# Stepwise mutation of a minibinder against a thiolase C-terminal domain-containing protein

The target was a thiolase C-terminal domain-containing protein from Actinomycetota.

Target sequence: MPAPDRVFKDQILDAAYAEAGIGPEDLSLAEVYDLSTALELDWYEHLGLCAKGEAEALLRSGATTIGGRVPVNPSGGLACFGEAIPAQAIAQVCELTWQLRGQATGRQVENAKVGITANQGLFGHGSSVIVAR

Starting minibinder: PRFTEVFVDDDGNITVRIYPDEGPPLIIIQAKTADLSDEEIVERIREMLDALGIDAEITLRRIN

A model of the two together, with the target as the first chain:
Amino acid sequence: MPAPDRVFKDQILDAAYAEAGIGPEDLSLAEVYDLSTALELDWYEHLGLCAKGEAEALLRSGATTIGGRVPVNPSGGLACFGEAIPAQAIAQVCELTWQLRGQATGRQVENAKVGITANQGLFGHGSSVIVAR
Amino acid sequence: PRFTEVFVDDDGNITVRIYPDEGPPLIIIQAKTADLSDEEIVERIREMLDALGIDAEITLRRIN
């Protein structure tokens, strides 16, 4: 049996932060697999953007919108790509790359330097990609 | 030329480091695989590199 979703999400994200030598406070933006609002809010906590139970408050504060403290899914998320998981995971990395290059016209995160992805499918299970300049 | 290092352990954890010609790694991947072969792992990385326009040699190692 695979590990529960919550455990593997923490493991993947903790490993990504450790490998890159950064923490959640260093992020400029994130791209997460947001099949639903509930799933998106779950990722806020796993990413370490807020304490457990505080994801809805973080969203409502505007911190995760463009212009907020740490924008999440400035691409628009799954609404723009549908549910094809390997392709969606690659599209997340493409969005981060465009954002760091200043090429995200109409949705640009100011001074983007570090982005992270979180999803459940780049290699058939969970993945996280950190892109940095 | 750019380099991509792929490390896969016995528990199916994957670490990928893409080394730019200068400076620190540009892209770091941490993932778990659902029992993919080495060739399937490399193909997914190649698809990502192609989408990003990165032409790099991929080296995969199994570690314990």
């Amino acid at each position: 049996m695979p590990a529960p979703d919550r455990v593997f999400k923490d493991q993947i994200l903790d490993a990504a932060y450790a490998e890159a030598g950064i923490g959640p406070e260093d992020l400029s933006l994130a791209e997460v697999y947001d099949l639903s609002t509930a799933l998106e809010l779950d990722w806020y906590e796993h990413l370490g953007l807020c304490a457990k139970g505080e994801a809805e408050a973080l969203l409502r504060s505007g911190a995760t919108t463009i212009g907020g403290r740490v924008p999440v899914n400035p691409s628009g998320g799954l609404a723009c790509f549908g549910e094809a998981i390997p392709a969606q995971a690659i599209a997340q990395v493409c969005e981060l790359t465009w954002q760091l290059r200043g090429q995200a016209t109409g949705r640009q995160v100011e001074n983007a330097k570090v982005g992270i992805t979180a999803n459940q499918g780049l290699f058939g299970h969970g993945s996280s990609v950190i892109v940095a300049r | 030329p750019r380099f991509t290092e792929v490390f896969v352990d016995d528990d199916g954890n994957i670490t990928v480091r893409i080394y730019p010609d200068e400076g620190p790694p540009l892209i770091i991947i941490q993932a778990k695989t659902a029992d993919l072969s080495d060739e399937e792992i490399v193909e997914r990385i190649r698809e990502m590199l192609d989408a990003l326009g990165i032409d790099a040699e991929i080296t995969l190692r199994r570690i314990n």

All structures and binding effects described here were computed by a predictive model, and none was measured in the laboratory.

## Step 1. L26I, I28V and A31E

Mutating these three positions in the binder's third strand gave a large predicted loss against the starting design, the first parent. That strand had paired with a target strand, with backbone hydrogen bonds from Leu26 to target Ala132 and from Ile28 to target Ile130. The variant could not be placed reliably. Glutamate may have been too large and polar for the site where Ala31 met target Phe123 and Ser127.

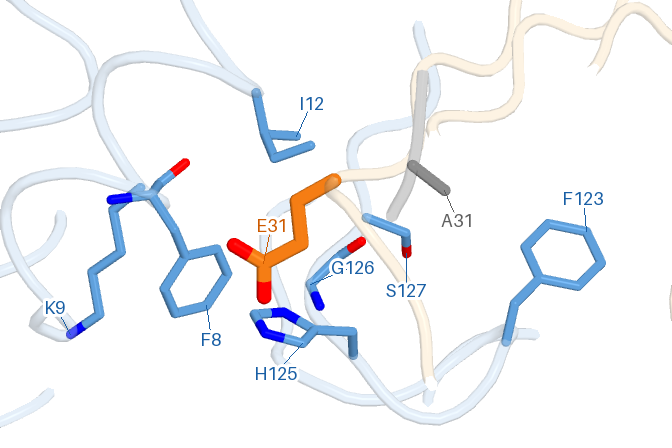
A31E near target Phe123 and Ser127, with the variant laid onto the parent's pose (old side chain gray, new orange, target blue). In every panel, a dashed line is a polar contact in that particular model; only those that persist from model to model count as bonds in the text.

## Step 2. I29N, R44F and A51V

A large predicted loss also followed I29N, R44F and A51V, again without a trustworthy pose. Asparagine made a polar site of Ile29, which had rested against target Leu122 and Val129. Phenylalanine lacked the donor groups of Arg44, a helix residue hydrogen-bonded to the target's Leu122 backbone. Either could have mattered, whereas Ala51 had been peripheral.

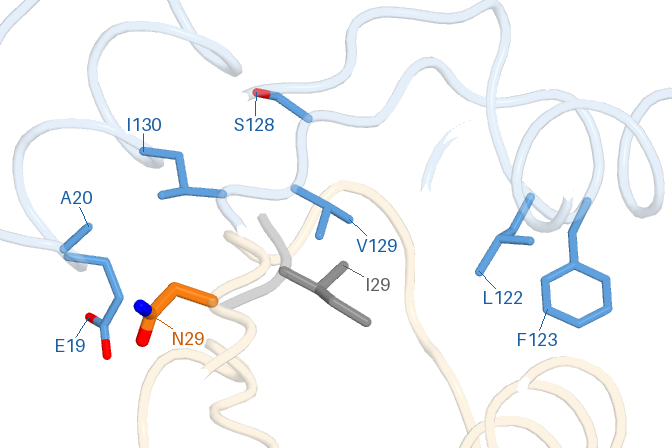
I29N with target Leu122, Phe123 and Val129.

## Step 3. T33S and L52V

T33S with L52V produced a predicted gain and became the parent. Val52, in the binder's helix, retained leucine's contacts with target Val93, Cys94 and Thr97 and added a backbone hydrogen bond to target Arg101. In the loop, Ser33 gave up threonine's bond to the target's Phe123 backbone. The shorter Val52 perhaps let the helix sit closer.

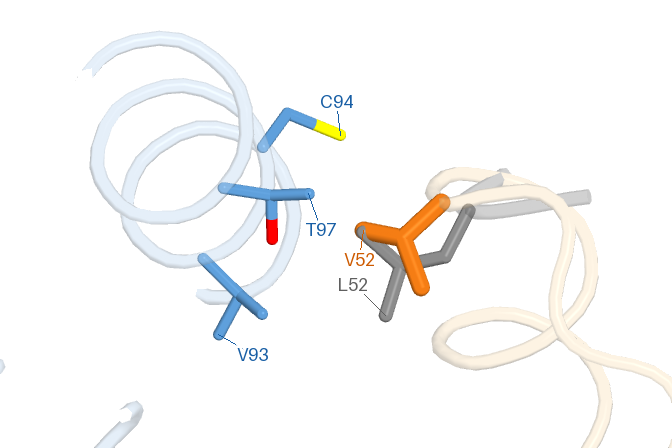
L52V beside target Val93, Cys94 and Thr97.

## Step 4. L26P, K32Y and V52L

L26P, K32Y and V52L left predicted binding essentially unchanged, and the parent was kept. Proline, which has no amide hydrogen, lost the strand's bond to target Ala132, and Leu52 lost the bond to target Arg101. Tyr32 kept lysine's contacts with target His125 and Gly126 while reaching Phe8, which may have compensated.

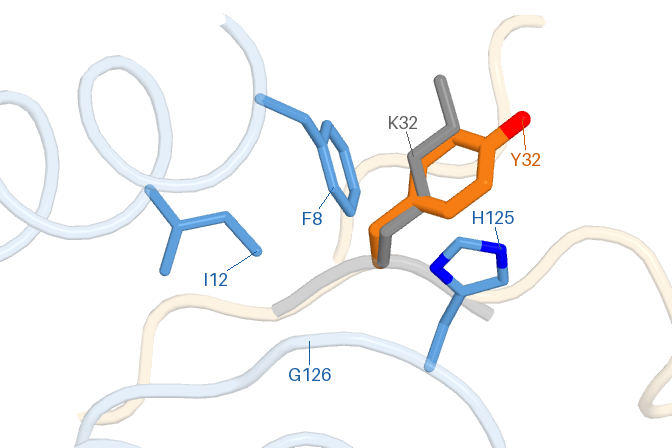
K32Y with target Phe8, His125 and Gly126.

## Step 5. I28L, Q30V and A34K

Together, I28L, Q30V and A34K yielded a predicted gain and were carried forward. Leu28 still lay against target Glu19 and Ala20 but now also packed against Ile130. Val30, a good strand former, added target Glu19 to glutamine's contacts with Ala15 and Ala16. Lys34 reached target His125 while preserving the loop's backbone bond to Phe123. Each extended the interface, so none could be credited alone.

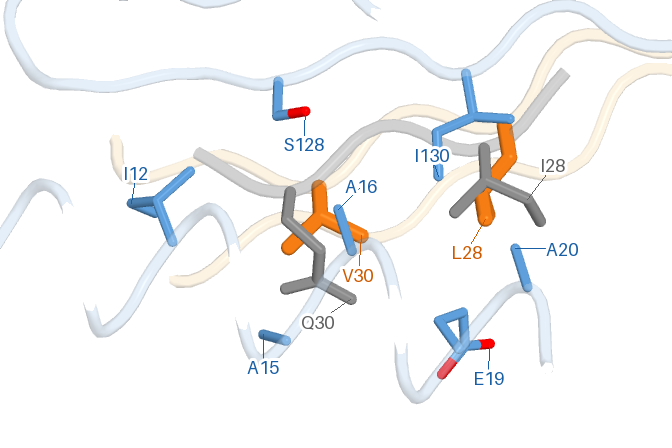
I28L and Q30V against target Ala15, Ala16, Glu19, Ala20 and Ile130.

## Step 6. I14A, R17L and L28I

The result of I14A, R17L and L28I was a large predicted loss. In the binder's second strand, Ala14 no longer reached target Phe123, and uncharged Leu17 forfeited arginine's salt bridge to target Glu19. Ile28 only grazed the target strand. Weakening these anchors together probably loosened the whole sheet.

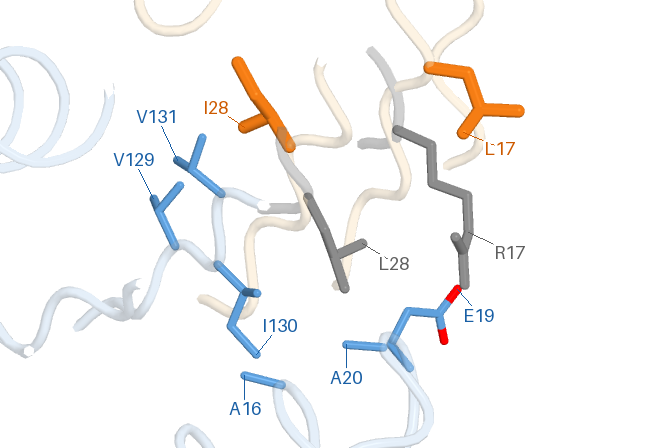
L28I and R17L near target Glu19, Ala20 and Ile130.

## Step 7. L28I, K32L and V52L

Combining L28I, K32L and V52L caused a large predicted loss. The two reversions removed side-chain packing against target Ile130 and the bond to target Arg101. Leu32 found new hydrophobic partners in target Phe8 and Ile12, but binder Lys34 and Ile41 lost their hold on target Phe123, which may have outweighed them.

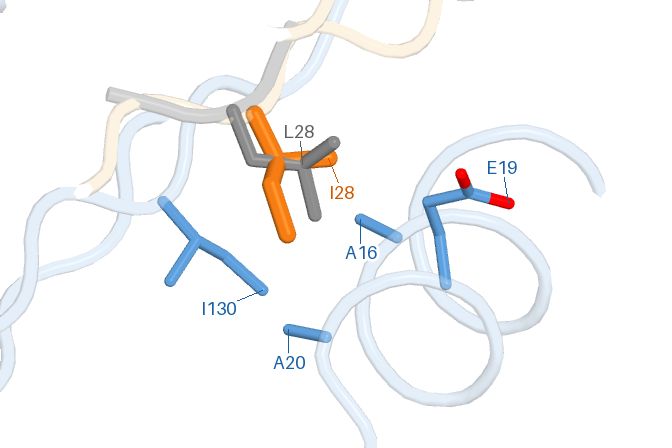
L28I beside target Glu19, Ala20 and Ile130.

## Step 8. R17K, K34Q and I41L

Although chemically mild, R17K, K34Q and I41L brought a large predicted loss. Lys17 kept the salt bridge to target Glu19 but not the hydrogen bond to its backbone. Gln34 lost contact with target Phe123 and Gly124, while Leu41 in the helix still met Phe123. The loop's detachment was one plausible cause.

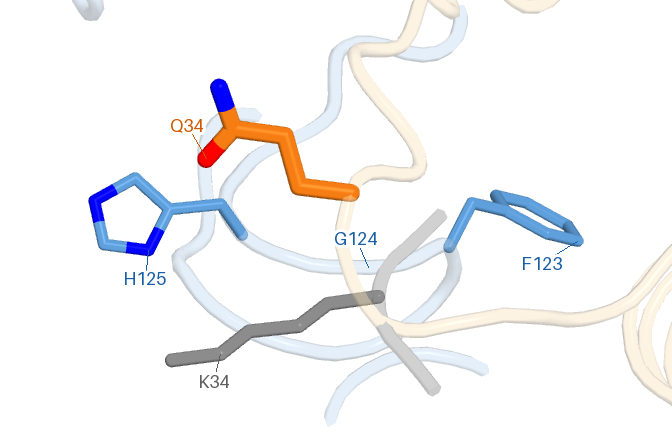
K34Q at target Phe123, Gly124 and His125.

## Step 9. A31E, K34R and R44M

With A31E, K34R and R44M, the predicted loss was again large. The binder shifted, and Glu31 left target Phe123 and Ser127 for Phe8 and Gly126. Arg34 and Met44 lacked their predecessors' hydrogen bonds to the backbone of target Phe123 and Leu122. As in step 1, the outcome suggested that position 31 had little room for glutamate.

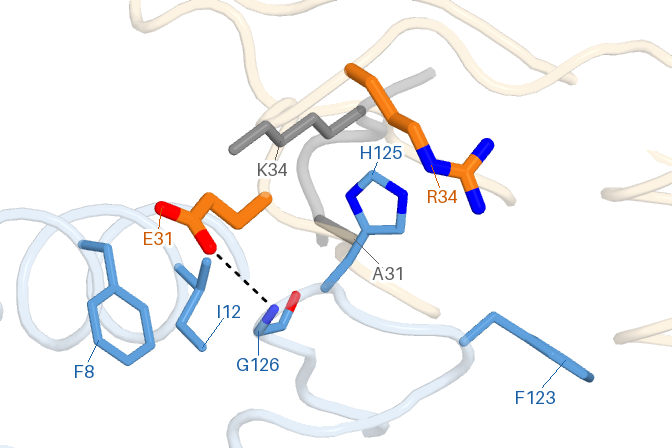
A31E and K34R near target Phe8, Phe123, His125 and Gly126, with the old binder laid onto the new pose.

## Step 10. S33G, I45V and V52W

S33G, I45V and V52W led to a predicted loss. Bulky Trp52 engaged target Ile90 and Val93 but relinquished Cys94, Thr97 and Arg101. Val45 still touched target Phe123, whereas binder Lys34 and Ile41 did not. The indole may have displaced the helix, or glycine may have slackened the loop.

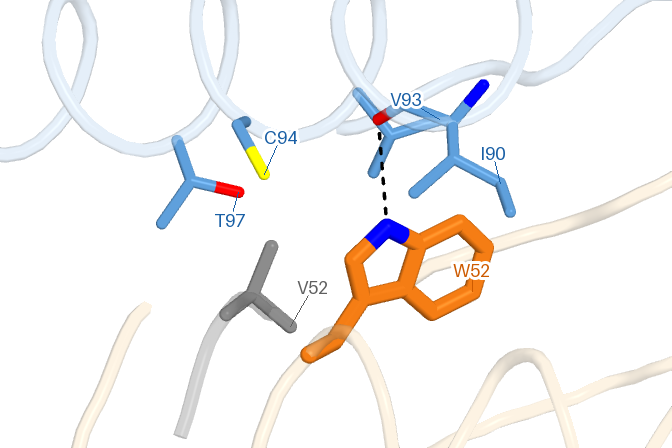
V52W with target Ile90, Val93, Cys94 and Thr97.

## Step 11. P25V, L28E and M48L

A predicted loss accompanied P25V, L28E and M48L. Glu28 maintained strand pairing but placed a negative charge beside target Glu19, where repulsion was likely. In the preceding loop, Val25 lost proline's contacts with target Thr97 and Val131, and in the helix, Leu48 exchanged target Ile90 for Leu122.

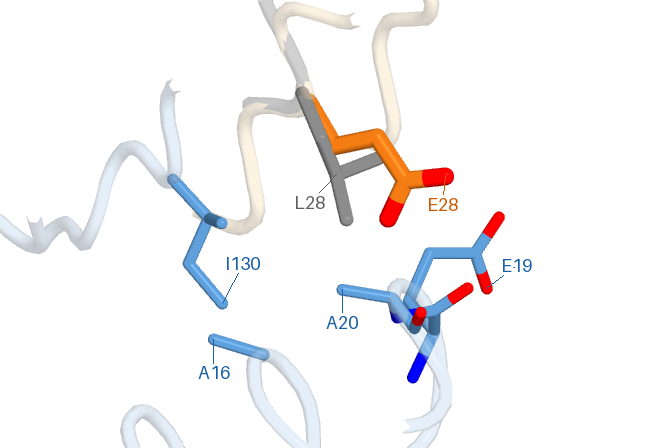
L28E next to target Glu19, Ala20 and Ile130.

## Step 12. I27M, I29L and I41Y

The mutations I27M, I29L and I41Y incurred a large predicted loss. Two β-branched residues, which favor strand geometry, were removed from the pairing strand, including the one against target Val129. Tyrosine also added bulk where Ile41 had met target Phe123. With no dependable pose, these explanations remained conjectural.

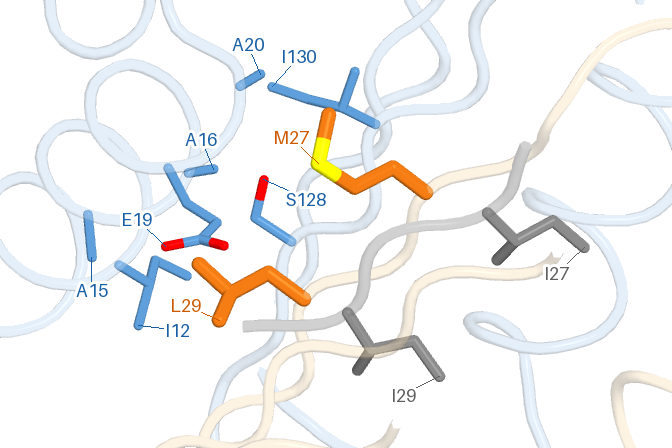
I29L and I27M with target Ala16, Glu19, Ser128 and Ile130.

## Step 13. K32L, I41F and E47L

K32L, I41F and E47L likewise resulted in a large predicted loss. Phe41 retained contact with target Phe123, and position 47 stayed marginal. As in step 7, Leu32 reached target Phe8 and Ile12 while binder Lys34 let go of Phe123 and Gly124. The repetition hinted that leucine pulled the adjoining loop out of place.

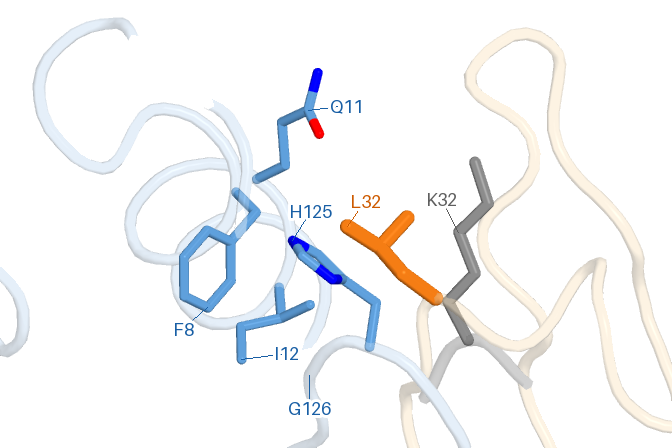
K32L against target Phe8, Ile12 and His125.

## Step 14. L36P, I41W and V52T

Introducing L36P, I41W and V52T gave a predicted loss. Positions 36 and 41 both lost their packing against target Phe123, and Thr52 traded target Val93 and Arg101 for Trp98. The binder moved, breaking the salt bridge from its Arg17 to target Glu19. Tryptophan was possibly too large for the cluster around Phe123.

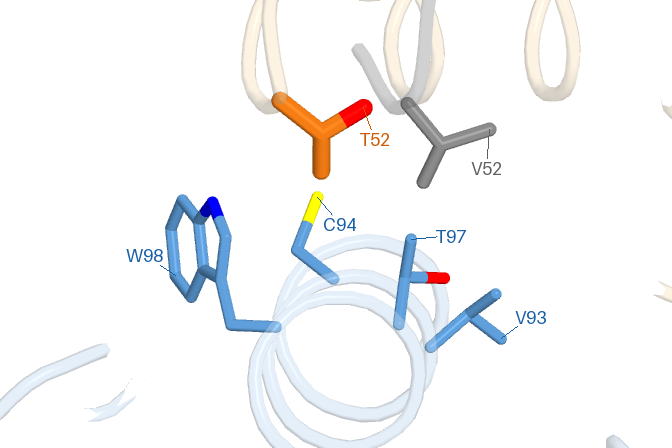
V52T with target Val93, Cys94, Thr97 and Trp98.

## Step 15. I14M, V30W and M48E

For I14M, V30W and M48E, a large loss was predicted, and the pose was uncertain. Tryptophan may have overfilled Val30's site against target Ala15 and Ala16. Glu48 put a charge where methionine had covered hydrophobic target Ile90 and Val93, and Met14 altered one of target Phe123's partners.

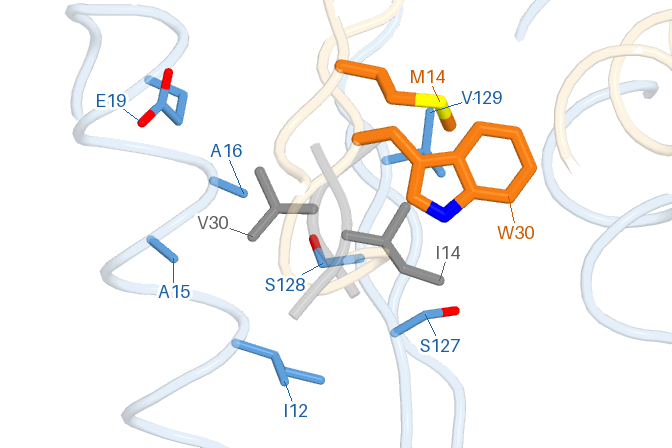
V30W and I14M near target Ala15, Ala16 and Glu19.

## Step 16. P25I, L26Q and I29V

P25I, L26Q and I29V delivered a predicted gain, and this variant became the parent. Ile25 packed against target Leu100 instead of Thr97 and Val131, and binder Ile27 took up Val131. Gln26 kept the backbone bond to target Ala132, which did not require a hydrophobic side chain. Val29, still β-branched, touched target Phe123 as well as Val129. Improved packing along the strand was a likely explanation.

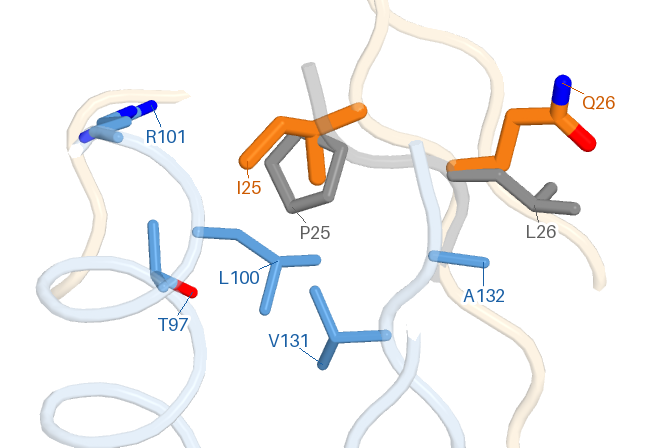
P25I and L26Q with target Leu100, Val131 and Ala132.

## Step 17. I25R, K34W and R44Y

A large predicted loss came with I25R, K34W and R44Y. Arg25 left target Leu100 for Ala132 and the similarly charged Arg133. Trp34 touched only target His125, and Tyr44 lost arginine's contact with target Pro86 and its bond to Leu122. The aromatic rings apparently could not replace the lost hydrogen bonds.

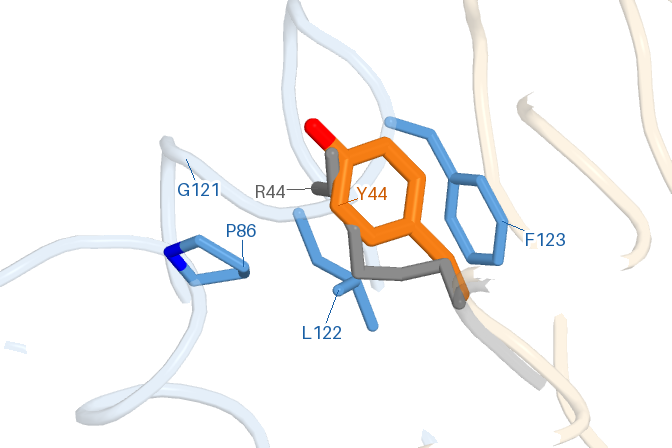
R44Y beside target Pro86, Leu122 and Phe123.

## The best design and the target's preferences

The best design came from step 16 and combined the mutations of steps 3, 5 and 16. It showed a large predicted gain over the start, with a confidently modelled interface.

Final minibinder: PRFTEVFVDDDGNITVRIYPDEGPIQILVVAKSKDLSDEEIVERIREMLDAVGIDAEITLRRIN

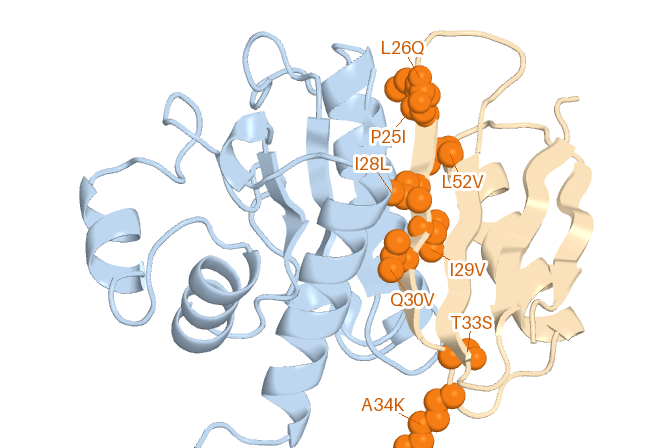
The final complex, with the target pale blue, the binder pale orange and side chains differing from the start as orange spheres.

Because mutations always came in groups, preferences at single positions remained inferences. The predictions favored a binder strand paired through the backbone at positions 26, 28, 30 and 32 with target Ala132, Ile130, Ser128 and Gly126. Its preferred side chains were compact and nonpolar: Ile27, Leu28, Val29, Val30 and Ala31.

They also favored enclosing target Phe123 with aliphatic residues at binder positions 14, 29, 31, 36, 41 and 45. Binder Lys34 and Arg44 secured the backbone of that target loop, and Arg17 answered the charge of target Glu19. Against the target's helical surface from Ile90 to Leu100, the preferred partners were hydrophobic Met48, Val52 and Ile25.

The predictions disfavored variants with glutamate at binder positions 28, 31 or 48, aromatic bulk at 30, 34, 41, 44 or 52, or leucine at 32. Contacts added elsewhere seldom made up for a weaker hold on the target's Phe123 loop.